# Side-chain substitutions in a minibinder against an ESAT-6-like protein

The target was an ESAT-6-like protein from Mycobacteriaceae.

Target sequence: MGMDNSLRVDPDVLDHGAAQLHAAHDAIQAALSRAHDSHETLQGAWRGRTADVGAQMWTDVHDKFRRHLDALADNATKLSVAAGLYRGQDASSGADIAQQM

Starting binder sequence: SRKVAKAAQSYVDAVDEIFKVLLKYPLSDDRKKQIKKIYKAFKKHKKIADKYIKKLEKLAEEENPDEEEVEETENEIFAKEFIIPVLLKILVDN

This is the structural model for those sequences.
Amino acid sequence: MGMDNSLRVDPDVLDHGAAQLHAAHDAIQAALSRAHDSHETLQGAWRGRTADVGAQMWTDVHDKFRRHLDALADNATKLSVAAGLYRGQDASSGADIAQQM
Amino acid sequence: SRKVAKAAQSYVDAVDEIFKVLLKYPLSDDRKKQIKKIYKAFKKHKKIADKYIKKLEKLAEEENPDEEEVEETENEIFAKEFIIPVLLKILVDN
């Protein structure tokens, strides 16, 4: 009577998590691209002010967001791979149990 | 000018979208609380930026806008350009 779902991985839950990560990645990437393009336009208009500090801060932030987006995409891939492995493991476990009996 | 107002609006709206997506994400309670705190600060500054963006749009529609008023309005918008990246840097550094 294995009634505690916290002891078992559901591959459909992992696939749903992967889809959520992909959706978040796509939405953030699109928004970051729009923010970057808009910032470049504003930076051009800011000539002759303290634009250098703002540009440096934005460049640092943009680069760090890109790295986080890459990690998010990697994590989504890992969830999809894990779902496939657990589906294969469940099939193997069922066959092993039947063989032992 | 109109170009500045449009770019500023697009910028603050795009950053707002990033926060909204992050807050829909299933995060730990501590991480979500941290992001909510930063988002609250961002929203306060976005509200101020939105006000000056609207003012600049109105000035851009006038035939003879007061150049000193245009410059002052642009300076208020530009001040938010420094603050918003600082908030985002705090977000991404954690």

All structures and binding effects described here were computed, and would need confirming by experiment.

## Helix 1 and the loop that follows it

The starting binder served as the template until a better design replaced it. The first design changed tyrosine 25 to phenylalanine, at a loop position that touched target Leu21, Ala24 and Leu72. The substitution was predicted to be neutral for binding. Phe25 kept all but the Leu72 contact, suggesting that the hydroxyl contributed little.

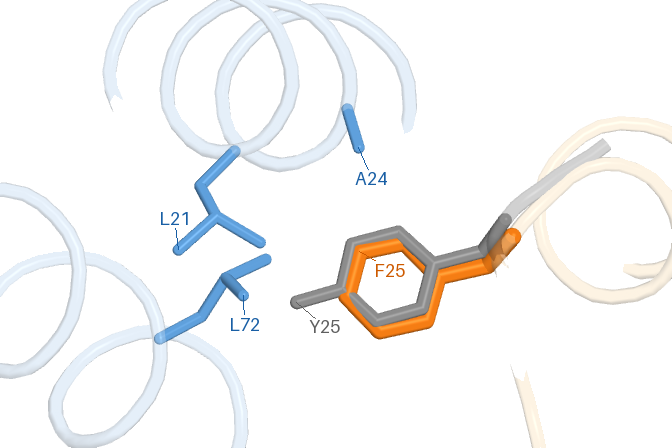
Tyrosine 25 (gray) to phenylalanine (orange), with target Leu21, Ala24 and Leu72 (blue). Here and below, any dashes link polar atoms that lie close in one sampled model; the description keeps to bonds found in a majority of the models.

In helix 1, serine 10 to glutamine replaced a side chain hydrogen-bonded to target Ser38. The prediction: no change in binding. Gln10 only grazed Ser38, while binder Phe78 gained contact with target Leu42. The hydrogen bond seemed dispensable or readily offset.

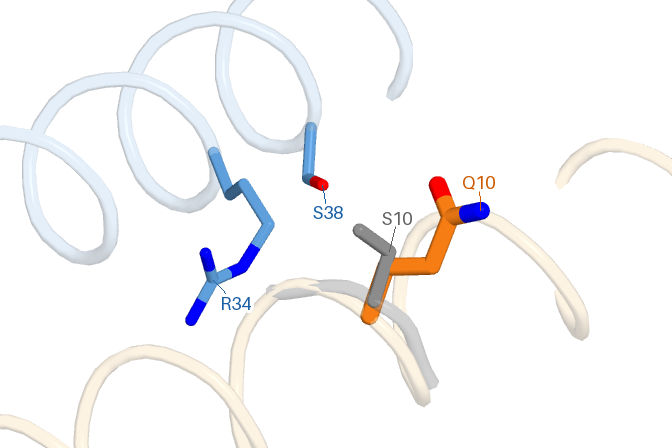
Serine 10 to glutamine, with target Arg34 and Ser38.

Tyrosine 25 to threonine removed the ring that lay against target Leu21, Ala24 and Leu72. With the template as the baseline, this raised predicted affinity. Thr25 touched only Ala24, but binder Pro26 now met target Gln20 and Leu21. A smaller residue may have let the loop settle against the target helix. This design became the template.

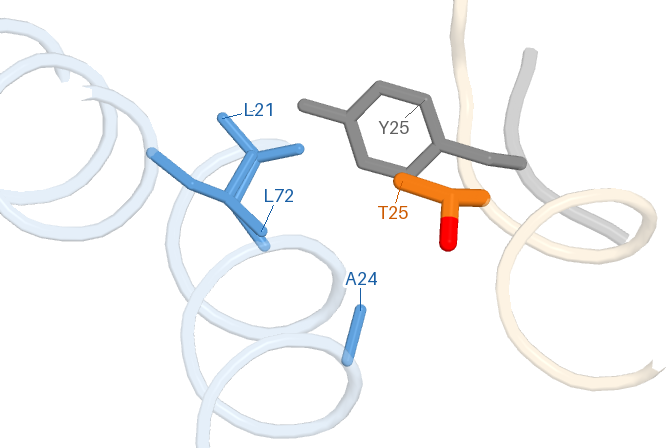
Tyrosine 25 to threonine, with target Leu21, Ala24 and Leu72.

## The nonpolar face of helix 3

The next design combined leucine 88 to isoleucine with leucine 91 to valine. Leu88 rested against target Trp58, Val61 and Phe65, and Leu91 brushed Phe65. Binding was expected to be weaker than the template's. Ile88 lost Trp58, and Val91 made no lasting contact. Side chains branched near the backbone may have reached these aromatic residues less well, although neither substitution could be blamed individually.

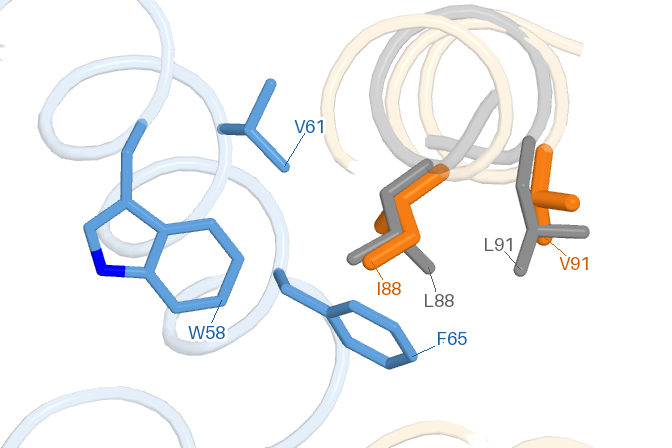
Leucine 88 to isoleucine and leucine 91 to valine, with target Trp58, Val61 and Phe65.

Leucine 91 to aspartate put a charge where the leucine had lightly touched target Phe65. Given this substitution, modelled binding was diminished. Asp91 found no steady partner. Binder Glu81 lost its hydrogen bond to target His39, and binder Lys89 its salt bridge to target Asp60, although helix 3 gained contacts with target Met57 and Val61. A carboxylate near a nonpolar surface may have shifted the helix.

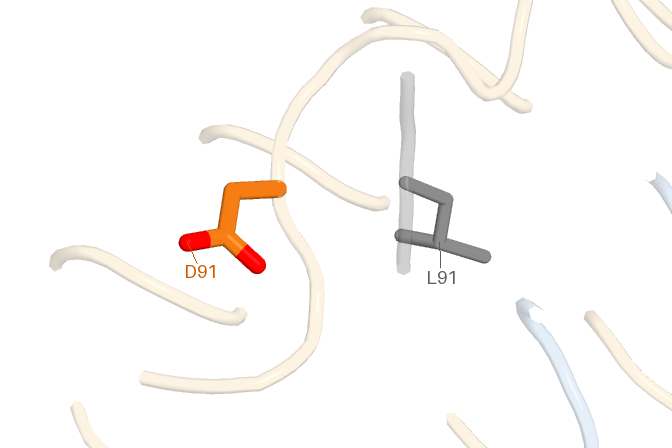
Leucine 91 to aspartate, with the old binder overlaid on the new pose and no target residue near enough to draw.

Phenylalanine 82 to threonine removed a ring spanning target Trp46, Thr50, Val53 and Gly54. The computed verdict was that binding held steady. Thr82 made no persistent contact, but binder Val4 and Ile77 now met target Trp46, perhaps compensating for the ring.

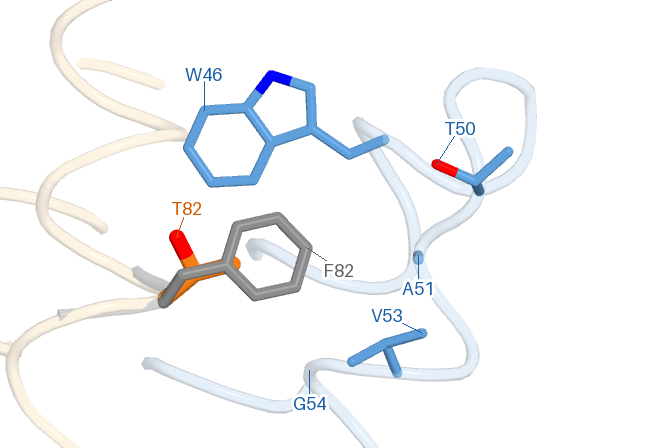
Phenylalanine 82 to threonine, with target Trp46, Thr50, Val53 and Gly54.

Proline 85 to threonine altered a residue lying against target Met57. The substitution was predicted to be stabilizing for binding. Thr85 touched both Met57 and target Trp58, and binder Phe82 also reached Met57. Elsewhere, binder Glu81 lost some contact with target His39, and binder Asp93 approached the like-charged target Asp60. Proline cannot donate a backbone hydrogen bond, so a more regular helix may have helped alongside the added packing. This design became the template.

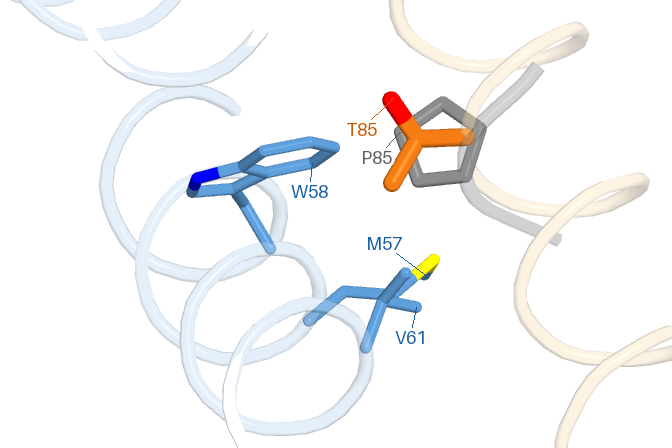
Proline 85 to threonine, with target Met57, Trp58 and Val61.

## The amino-terminal half of helix 1

Tyrosine 11 to leucine replaced a ring set among target Ala35, Ser38, His39 and Trp58. The calculation indicated no change in binding. Leu11 retained Ala35 and Trp58, and binder Leu88 gained contact with Trp58, possibly balancing the losses.

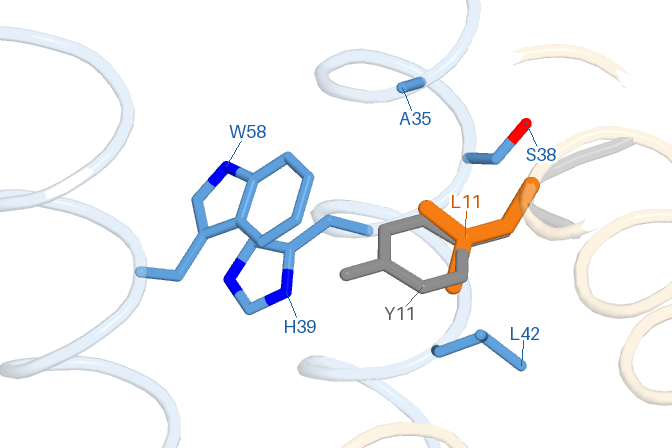
Tyrosine 11 to leucine, with target Ala35, Ser38, His39 and Trp58.

Lysine 3 to leucine removed a charge from a residue touching target Thr41. Relative to the template, it lowered predicted affinity. Leu3 still touched Thr41, so the contacts did not explain the result.

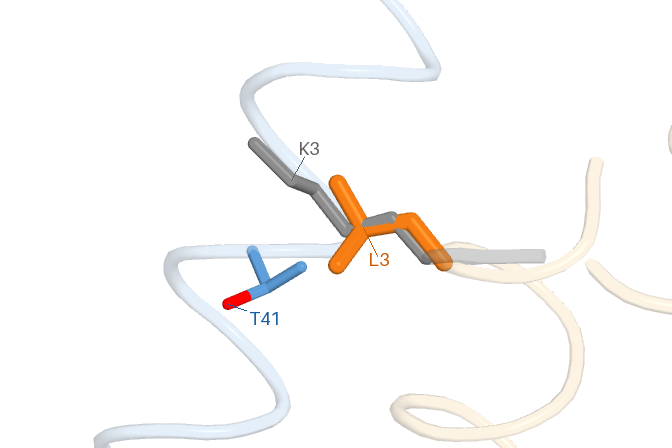
Lysine 3 to leucine, with target Thr41.

Alanine 8 to phenylalanine enlarged a side chain that scarcely reached target Leu42. For this design, expected binding was on par with the template's. Phe8 made fuller contact with Leu42, but covering more of that residue apparently brought no net benefit.

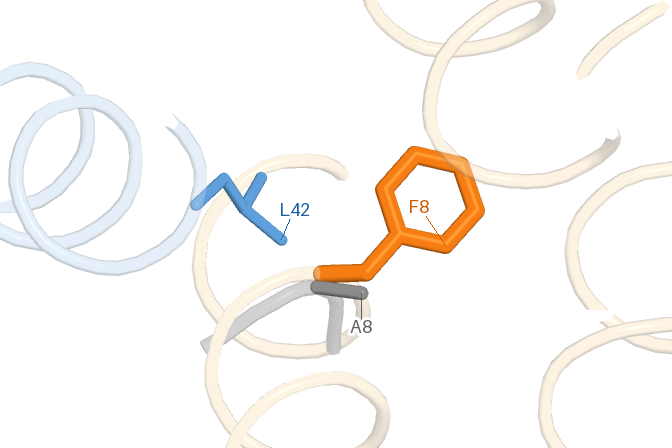
Alanine 8 to phenylalanine, with target Leu42.

Alanine 7 to lysine replaced a methyl group nestled against target Thr41 and Leu42. With this substitution, binding was predicted to diminish. Lys7 kept both neighbors, so no lost contact accounted for the decline. A long, charged side chain may have been poorly suited to such a close approach.

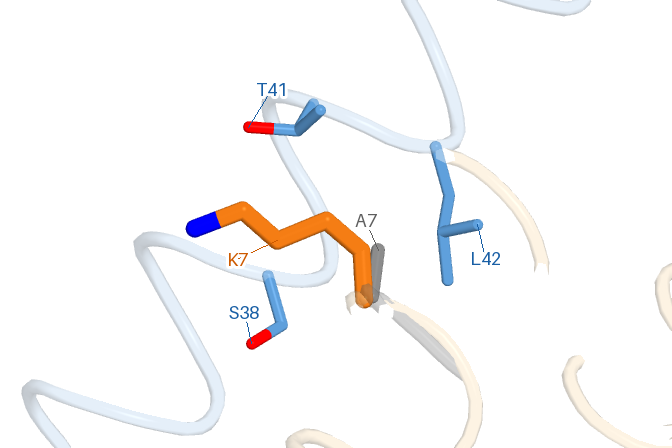
Alanine 7 to lysine, with target Ser38, Thr41 and Leu42.

## The surface shared by helices 1 and 3

Alanine 14 to tryptophan, in helix 1, was paired with glutamate 74 to aspartate, in helix 3. Ala14 touched target Arg34 and Ala35, whereas Glu74 had no regular partner. Modelled binding remained steady. Trp14 added target Ala31, and Asp74 formed a hydrogen bond to target Trp46 and a salt bridge with target Arg49. Other binder residues also gained contacts with Trp46 and Arg49, while binder Phe78 lost target Ala45. The new polar interactions may merely have repaid the cost of displacing water.

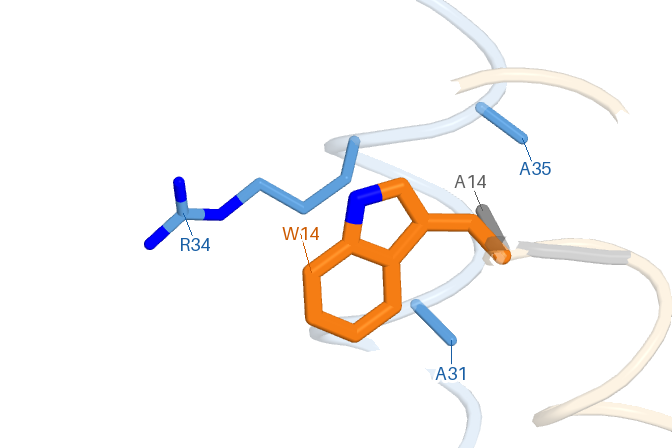
Alanine 14 to tryptophan, with target Ala31, Arg34 and Ala35.

Glutamate 17 to isoleucine and valine 86 to tryptophan changed residues touching target Ala31 and Met57, respectively. The pair was computed to be neutral for binding. Both contacts persisted, and target Arg34 gained hydrogen bonds with binder Ser10 and a salt bridge with binder Asp13. Neither new side chain found another partner, which may have limited the value of its nonpolar surface.

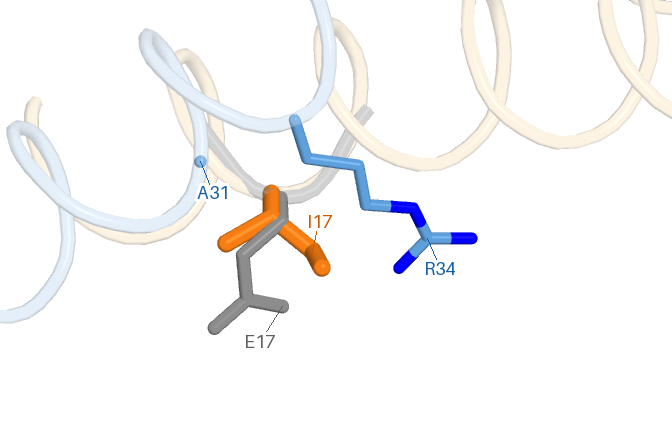
Glutamate 17 to isoleucine, with target Ala31 and Arg34.

Glutamate 74 to leucine removed a charge that had no stable contact with the target. The predicted result was no change in binding. Leu74 was equally unengaged, although binder Tyr11 gained target Leu42. Position 74 probably lay at the rim of the interface.

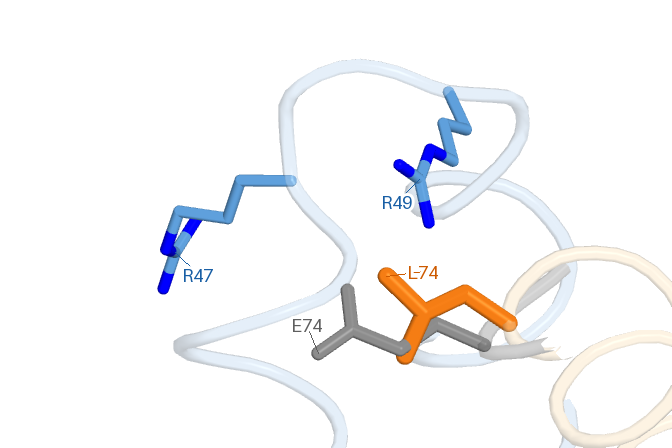
Glutamate 74 to leucine, with target Arg47 and Arg49.

Tyrosine 11 to phenylalanine came with phenylalanine 78 to isoleucine. Tyr11 contacted target Ala35, Ser38, His39 and Trp58, and Phe78 covered target Leu42, Ala45 and Trp46. Together the substitutions kept predicted affinity at the template's level. Phe11 lost Ser38, Ile78 retained only Trp46, and binder Leu88 gained Trp58. The remaining nonpolar contacts seemed sufficient, though opposing effects could have cancelled.

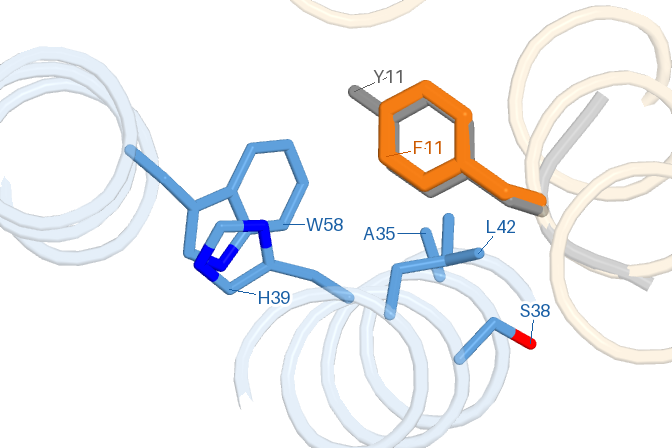
Tyrosine 11 to phenylalanine, with target Ala35, Ser38, His39 and Trp58.

Glutamate 81 to proline replaced a helix 3 residue that hydrogen-bonded to target His39 and leaned on target Leu42. Binding was expected to match the template's. Pro81 kept only the Leu42 contact, suggesting that the hydrogen bond was not essential.

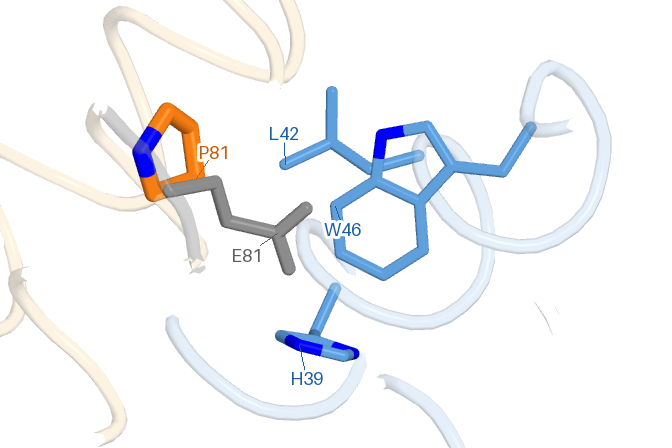
Glutamate 81 to proline, with target His39, Leu42 and Trp46.

Tyrosine 11 to phenylalanine was then combined with glutamate 81 to isoleucine. Both old residues met target His39; Tyr11 also touched target Ala35, Ser38 and Trp58, and Glu81 touched target Leu42. Given these substitutions, predicted binding improved. Phe11 lost only Ser38, Ile81 kept Leu42 without the hydrogen bond, and binder Leu88 exchanged target Val61 for Trp58. Removing a hydroxyl and a charge may have made this patch easier to bury. Neither substitution was tested alone, so the credit belonged to the pair, and both were retained.

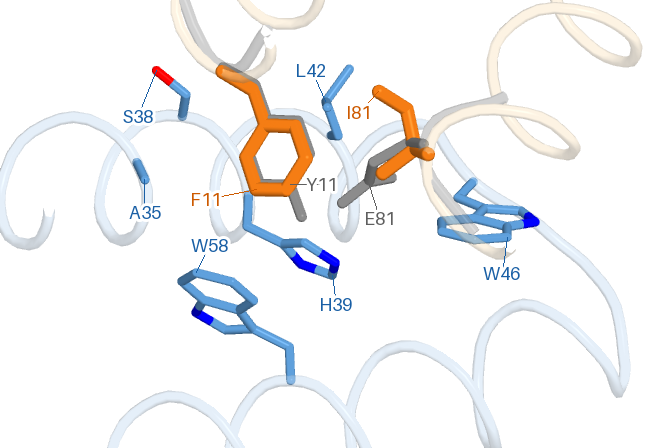
Tyrosine 11 to phenylalanine and glutamate 81 to isoleucine, with target Ala35, His39, Leu42 and Trp58.

## The interface as a whole

That design was the best overall, carrying Phe11, Thr25, Ile81 and Thr85. It was predicted to bind far better than the starting binder, with a confidently modelled interface.

Final binder sequence: SRKVAKAAQSFVDAVDEIFKVLLKTPLSDDRKKQIKKIYKAFKKHKKIADKYIKKLEKLAEEENPDEEEVEETENEIFAKIFIITVLLKILVDN

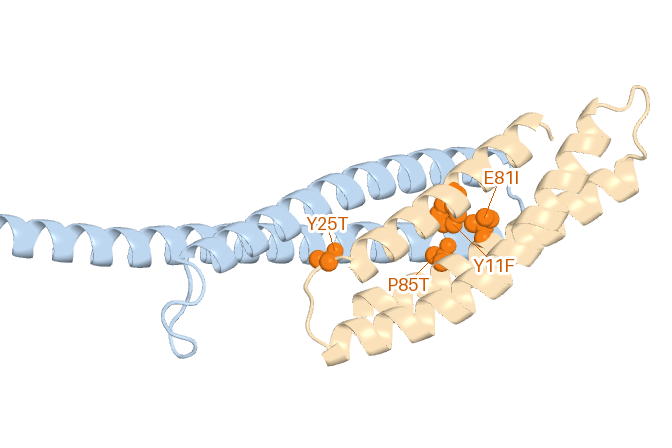
The final complex, with the target pale blue, the binder pale orange and side chains that differ from the start as orange spheres.

The predictions favored a largely nonpolar face built from helices 1 and 3. On helix 1, this meant a small Ala7 against target Thr41 and Leu42, and a hydrophobic residue at position 11 against target Ala35 and Trp58. Binder Ile18, Val21 and Leu22, which were never varied, gathered around target Ile28. In the loop, threonine was preferred to an aromatic ring at position 25.

On helix 3, the predictions favored Ile81 against target Leu42 when paired with binder Phe11, threonine over proline at position 85 beside target Met57 and Trp58, and leucines at 88 and 91 facing target Trp58 and Phe65. Binder Lys89 and Asp93, also unvaried, formed salt bridges with target Asp60 and Lys64.

The substitutions to avoid, by these predictions, were leucine at binder position 3, lysine at 7, aspartate at 91, and isoleucine at 88 together with valine at 91. Designs with added aromatic bulk at 8, 14 or 86 were tolerated but brought no predicted gain.